The surface covered by the binder, a nanobody, lay across a short helical stretch and the neighbouring loops of a glutaredoxin domain-containing protein from Candidatus Methanosuratincola. Structures and effects on binding alike were computed, not measured, each outcome reflecting how a prediction model judged the interface.

Target sequence: MKIEFFTSETCANCKMLKKHLRAVLGEIGEDYDKVVLEKSIENSEVLAELLMLNIDSVPIIRIGEDIFGWEKLKDRASLKKILMDHKNDFR

Starting nanobody, numbered sequentially rather than by an antibody scheme: QVQLVESGGGLVRPGGSLRLSCAASGSSISDYSVGWYRQAPGKQRELVARIMVGGVIWYADSVKGRFTISRDNAKNAVYLQMNSLKPEDTAVYYCNAIRSAIPGDNYWGQGTQVTVSS

Structure prediction before any mutation:
Amino acid sequence: MKIEFFTSETCANCKMLKKHLRAVLGEIGEDYDKVVLEKSIENSEVLAELLMLNIDSVPIIRIGEDIFGWEKLKDRASLKKILMDHKNDFR
Amino acid sequence: QVQLVESGGGLVRPGGSLRLSCAASGSSISDYSVGWYRQAPGKQRELVARIMVGGVIWYADSVKGRFTISRDNAKNAVYLQMNSLKPEDTAVYYCNAIRSAIPGDNYWGQGTQVTVSS
Repeated sequence: MKIEFFTSETCANCKMLKKHLRAVLGEIGEDYDKVVLEKSIENSEVLAELLMLNIDSVPIIRIGEDIFGWEKLKDRASLKKILMDHKNDFR
Repeated sequence: QVQLVESGGGLVRPGGSLRLSCAASGSSISDYSVGWYRQAPGKQRELVARIMVGGVIWYADSVKGRFTISRDNAKNAVYLQMNSLKPEDTAVYYCNAIRSAIPGDNYWGQGTQVTVSS
């Protein structure tokens, strides 16, 4: 199961999260390029997927059925806990 | 809860311009992801433009460079500036507002007719 990262090319918070996500994954022994699936809303099917979930913003991280928004993702400690709690779900 | 009222539709010749307004009441529109959809007779409703919370904007390929979505928090409204209008832009235009509360809020206006005819 991959970490789904819903993002946009023009999203400042998305750029910040990408840097933190790569760093924190490295800290827990995971390779961003192997475990993260980037999903850009510039692809209309990706945008439609978010809108069907009634989601109003990016960035979004989805792991399995769990969905996390910027409020939980902006804090590095919170991000690390989320990733650690789901570590066995990456692959 | 938010109520949405669209306005600014009308009849215009090809190449003309119109500005649609989506006026909100009941809540601040700044808390919502707001999109303009359109539906022509016999066609499915399609997303035309969306401005998300935090200011990320999306446009359909068919309107890029011609349409501009914007937000005016002082007037509690979202706008769609439509330039270089074409007959294929003829449709009822709807405003939609989404907020990712749990459970999420999703609201629609009643629509405004845009007709582009030579």

In the starting model, the target's Asp56 was surrounded by binder residues Ser33 (CDR1), Met52 and Val53 (CDR2) and Ser100 (CDR3), while other CDR2 side chains reached the target's helical Leu47 and Leu51. Each variant was compared with the parent sequence, the best design up to that point. Substitutions always refer to the binder.

Trp58→Val, in CDR2, gave a large predicted loss. Tryptophan had hydrogen-bonded to the backbone of the target's Ile41 and lain against its Ser44 and Leu47. Valine touched Ile41 and Leu47 but had no side-chain donor and lost Ser44. New contacts from binder residues 50, 52 and 98 to the target's leucines apparently could not make up for the missing indole.

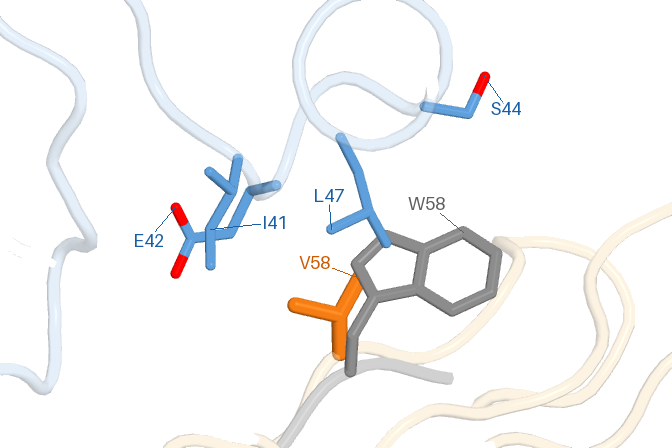
Trp58→Val beside target Ile41, Ser44 and Leu47, with the old side chain in gray, the new in orange and the target's residues in blue. In every panel, a dashed line is a polar contact in that particular model; the discussion ignores those that don't recur across predictions.

With Val53→Glu/Ile98→His, the modelled interface deteriorated sharply. Val53 had rested against the target's Asp56, backbone bonded to backbone, and Ile98 in CDR3 had touched its Asn54. The variant could not be placed reliably, leaving its contacts unknown. Repulsion between glutamate and Asp56 was plausible, but could not be separated from the effect of histidine.

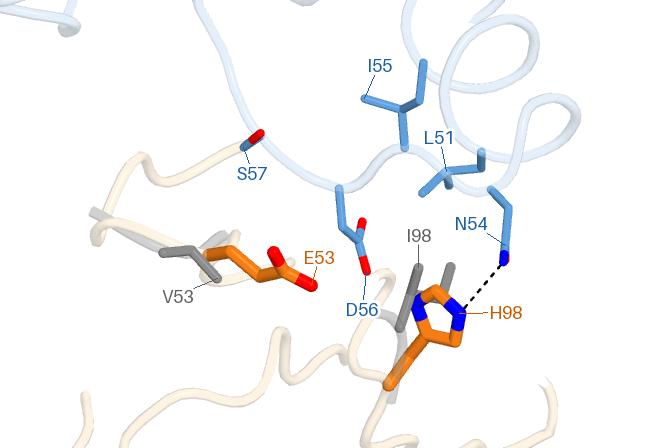
Val53→Glu/Ile98→His near target Asn54, Asp56 and Ser57.

Ser33→Glu/Asn106→Ser brought a large predicted loss and no dependable binding mode. Ser33 had sat against the target's Asp56, and Asn106 in CDR3 had hydrogen-bonded to its Asn54. An acid beside the aspartate, a side chain too short for that bond, or both may have been responsible.

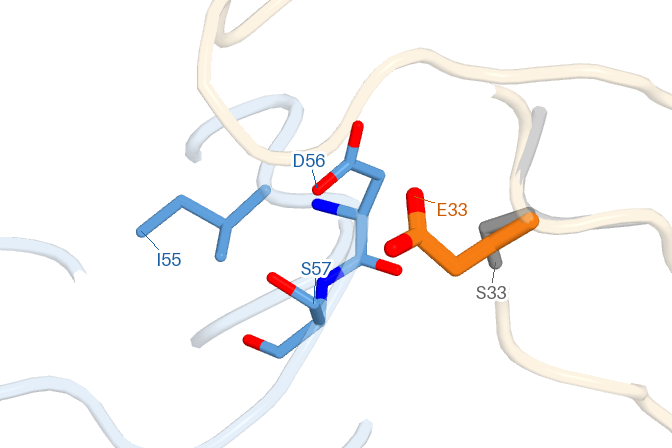
Ser33→Glu, laid onto the parent's pose, near target Ile55, Asp56 and Ser57.

The modelled interface deteriorated markedly after Arg50→Tyr, in CDR2. Arginine had leaned on the target's Leu51, whereas the tyrosine variant found no convincing position. A rigid ring may have been unable to follow the path of a slender, flexible chain.

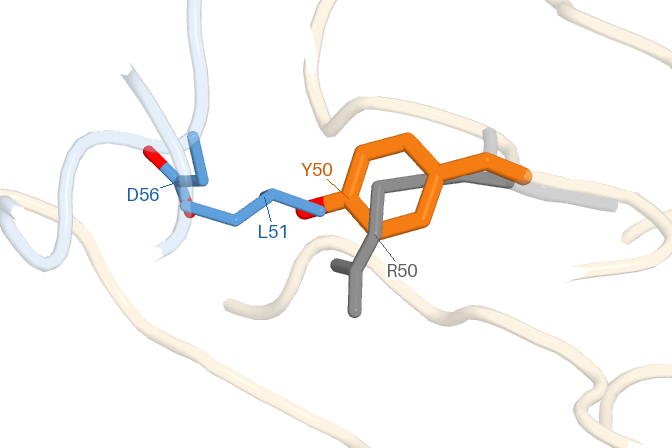
Arg50→Tyr near target Leu51 and Asp56.

For Ile98→Phe/Asp105→Glu, both in CDR3, the predicted loss was large and the complex uncertain. Ile98 had touched the target's Asn54, which Asp105 only grazed. Both replacements were larger, so crowding was a possible cause, though neither was tested alone.

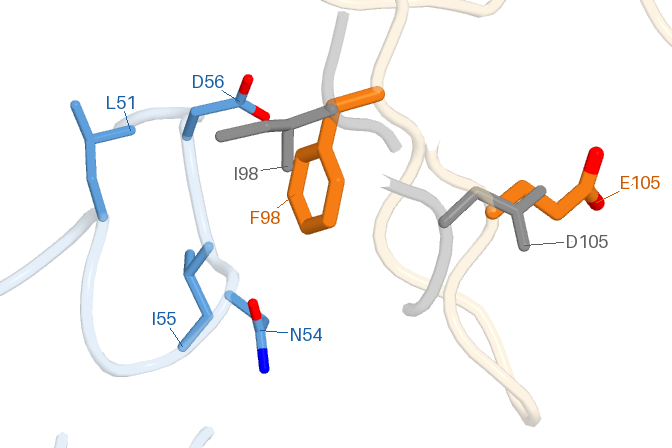
Ile98→Phe/Asp105→Glu near target Leu51, Asn54 and Asp56.

Val56→Leu/Ile98→Lys caused the modelled interface to deteriorate severely, with no trustworthy placement remaining. Val56, in CDR2, had nestled against the target's Cys11 and Val58. Leucine kept the nonpolar character but changed the shape, while lysine put a charge where isoleucine had met the target's Asn54. Either could have been costly.

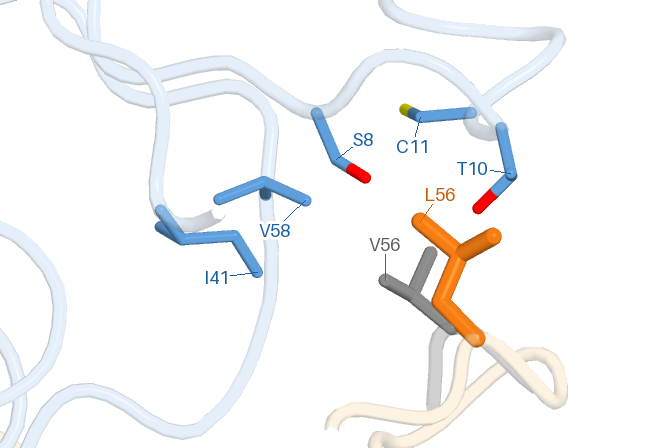
Val56→Leu, laid onto the parent's pose, near target Cys11, Ile41 and Val58.

A large predicted loss followed Ser33→Ile/Ile98→Met, and the binder's position became unclear. The pair set a bulky nonpolar group where serine had met the target's Asp56 and removed the branched side chain beside its Asn54. Poorer hydration of the carboxylate was one possible explanation.

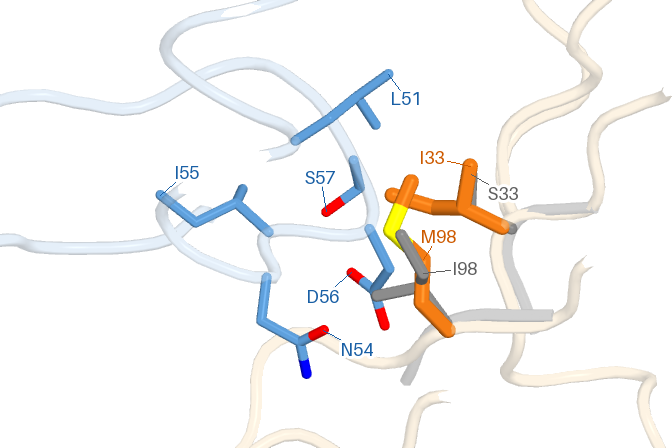
Ser33→Ile/Ile98→Met, laid onto the parent's pose, near target Asn54 and Asp56.

Ser33→Thr/Ser100→Gly produced a heavy predicted loss without a well-defined complex. Ser100 had hydrogen-bonded to the backbone of the target's Asn54 and Asp56, and to the Asp56 side chain as well. Glycine removed the hydroxyl and probably loosened CDR3, although the added methyl at position 33, also beside Asp56, could have contributed.

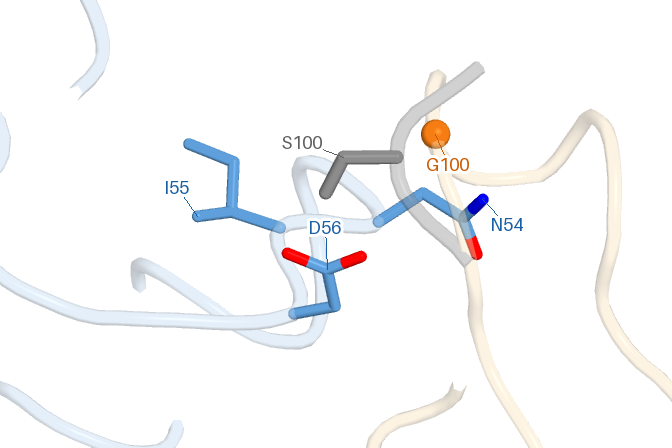
Ser100→Gly, laid onto the parent's pose, near target Asn54, Ile55 and Asp56.

With Arg50→Leu, the modelled interface deteriorated greatly. Leucine might seem a natural partner for the target's Leu51, which arginine had touched, yet no reliable arrangement emerged. Hydrophobicity alone was evidently insufficient, perhaps because the position needed an unbranched stem or a polar tip.

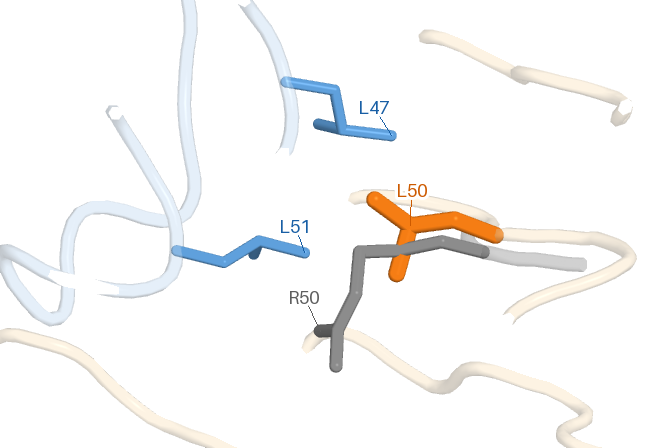
Arg50→Leu near target Leu47 and Leu51.

The predicted loss from Ser33→Gly/Arg50→Gly was large, and the model could not settle on a placement. The side chains that had met the target's Asp56 and Leu51 were both gone. Lost packing and a more flexible backbone were likely factors, in unknown proportion.

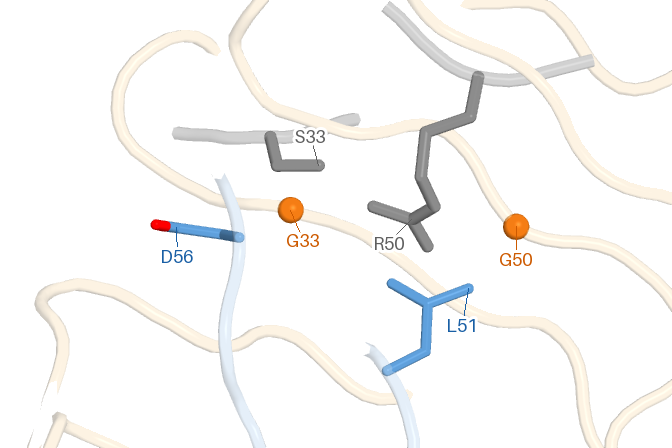
Ser33→Gly/Arg50→Gly near target Leu51 and Asp56.

Ile98→Asn alone resulted in a large predicted loss and an unresolved binding mode. Asparagine could in principle have hydrogen-bonded to the target's Asn54, which isoleucine merely touched. The result suggested that the branched hydrocarbon mattered more, whether for packing or for holding CDR3 in shape.

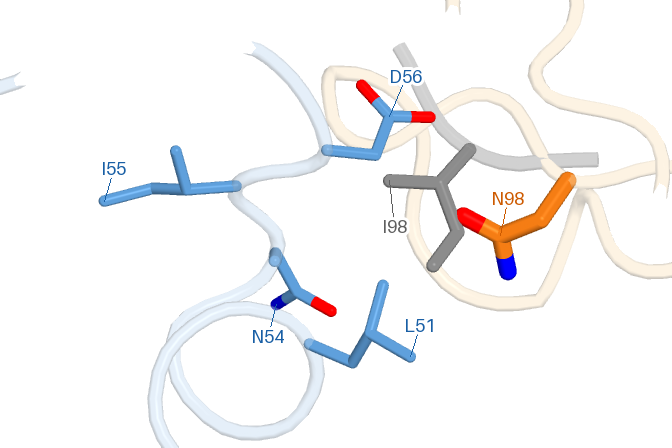
Ile98→Asn near target Leu51, Asn54 and Asp56.

After Val56→Thr, the modelled interface deteriorated steeply and lost any clear geometry. Threonine has nearly the shape of valine, with a hydroxyl in place of a methyl. The likeliest inference was that the nonpolar patch formed by the target's Cys11 and Val58 offered little compensation for burying a polar group.

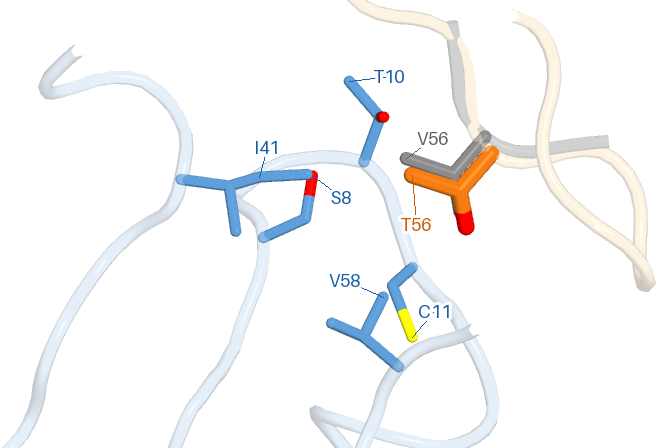
Val56→Thr near target Cys11, Ile41 and Val58.

Ile98→Leu/Asn106→Leu led to a large predicted loss, with the docking left in doubt. Both original residues had contacted the target's Asn54. Leucine at 106 could not supply the side-chain hydrogen bond, and at 98 it moved the branch point, but their effects were not separated.

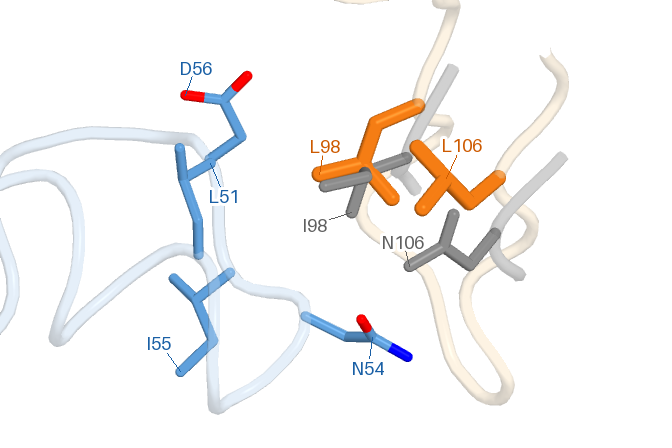
Ile98→Leu/Asn106→Leu near target Leu51, Asn54 and Asp56.

Under Trp58→Pro, the modelled interface deteriorated drastically, and no credible complex remained. Like valine, proline lacked the broad ring that had covered the target's Ser44 and Leu47 and bonded to its Ile41. It may also have distorted the binder's strand.

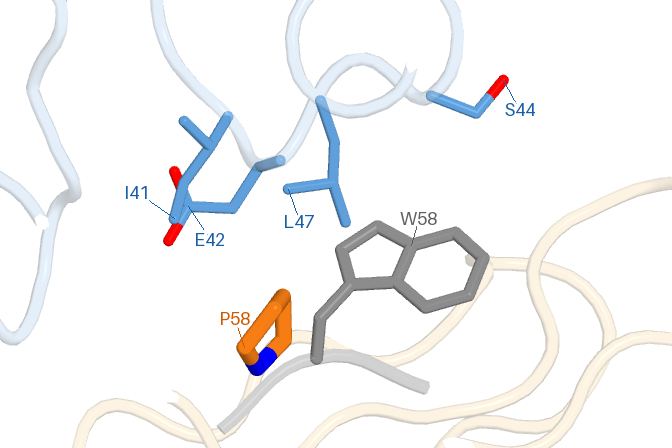
Trp58→Pro near target Ile41, Ser44 and Leu47.

Val53→Ser/Ile98→Tyr incurred a large predicted loss and could not be positioned with confidence. Serine could in principle have kept the backbone bond to the target's Asp56, but offered less packing surface, while tyrosine brought a large ring toward its Asn54. Which mattered more remained open.

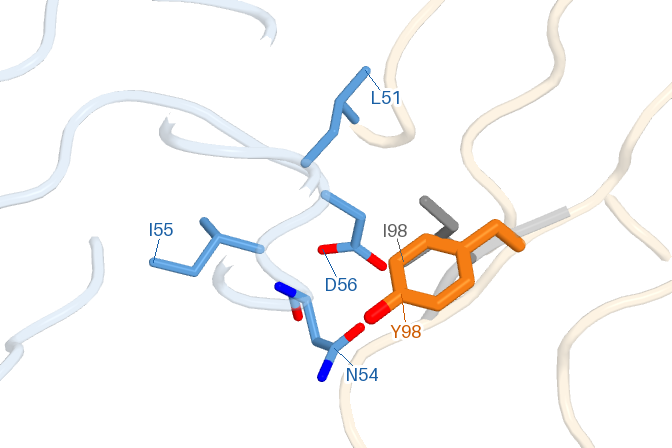
Ile98→Tyr near target Leu51, Asn54 and Asp56.

With Arg50→Gln, the modelled interface improved. Glutamine lay against the target's Leu51 just as arginine had, so the contacts did not explain the difference. It may have retained the flexible stem and polar tip, a combination that tyrosine, leucine and glycine lacked, while removing a charge from beside a nonpolar residue. This variant became the parent sequence.

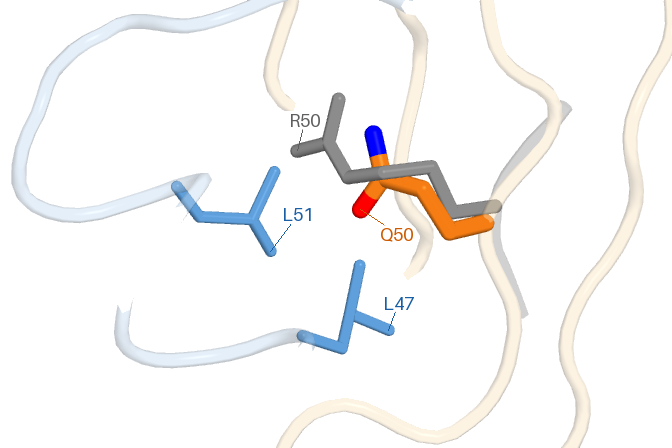
Arg50→Gln near target Leu47 and Leu51.

Ala101→Asn/Asp105→Gly, added in CDR3, yielded a predicted gain. Position 101 made no persistent contact with the target before or after. Aspartate at 105 had only brushed the target's Asn54, whereas glycine hydrogen-bonded to it through its backbone. Losing the acidic side chain may have allowed a closer approach, but an indirect effect of Asn101 could not be excluded. Both substitutions were carried into the parent sequence.

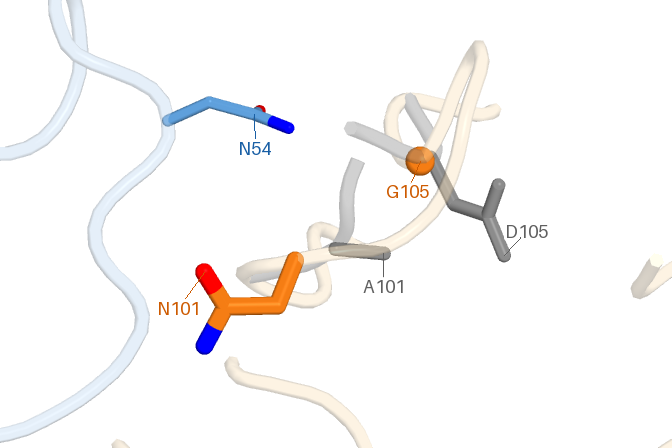
Ala101→Asn/Asp105→Gly with target Asn54.

Gly105→Leu/Asn106→Ser gave a large predicted loss. Leucine kept the backbone hydrogen bond to the target's Asn54, and serine only skimmed that residue, as Asn106 by then did in the parent. The contacts therefore offered no explanation, though a less favorable CDR3 conformation was conceivable. Neither substitution was kept.

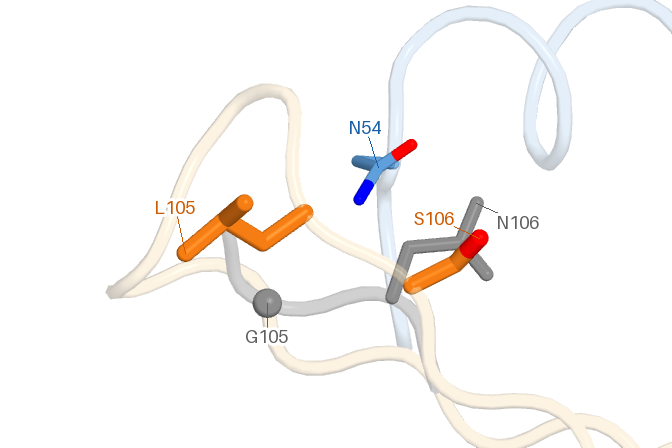
Gly105→Leu/Asn106→Ser with target Asn54.

The best design overall thus carried Arg50→Gln/Ala101→Asn/Asp105→Gly. Its interface was modelled with confidence and represented a large predicted gain over the start.

Final sequence: QVQLVESGGGLVRPGGSLRLSCAASGSSISDYSVGWYRQAPGKQRELVAQIMVGGVIWYADSVKGRFTISRDNAKNAVYLQMNSLKPEDTAVYYCNAIRSNIPGGNYWGQGTQVTVSS

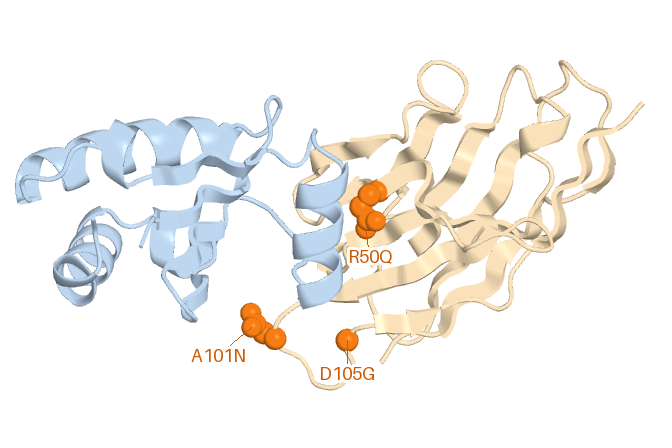
The final complex, with the target in pale blue, the binder in pale orange and the side chains that differ from the start as orange spheres.

Taken together, the predictions favored a binder that met the target's Asn54 and Asp56 with hydrogen bonds from Ser100 and from the backbones of Val53 and Gly105, with Ser33 and Met52 also resting against Asp56. Around this polar center they favored closely fitted side chains: nonpolar Val56 against the target's Cys11 and Val58, broad Trp58 over its Glu42, Ser44 and Leu47, and branched Ile98 against its Leu51, Asn54 and Asp56. Trp58 no longer bonded to the target's Ile41 in the final model, suggesting that its packing was the more important role. The binder's framework Leu47 also met the target's Leu47, and neutral, flexible glutamine was the preferred residue at position 50, beside the target's Leu51.

Single substitutions argued against threonine at binder position 56, asparagine at 98, valine or proline at 58, and tyrosine or leucine at 50. On the weaker evidence of paired substitutions, the predictions also disfavored acidic residues next to the target's Asp56, removal of the Ser100 hydroxyl, and larger side chains at binder positions 33 and 105.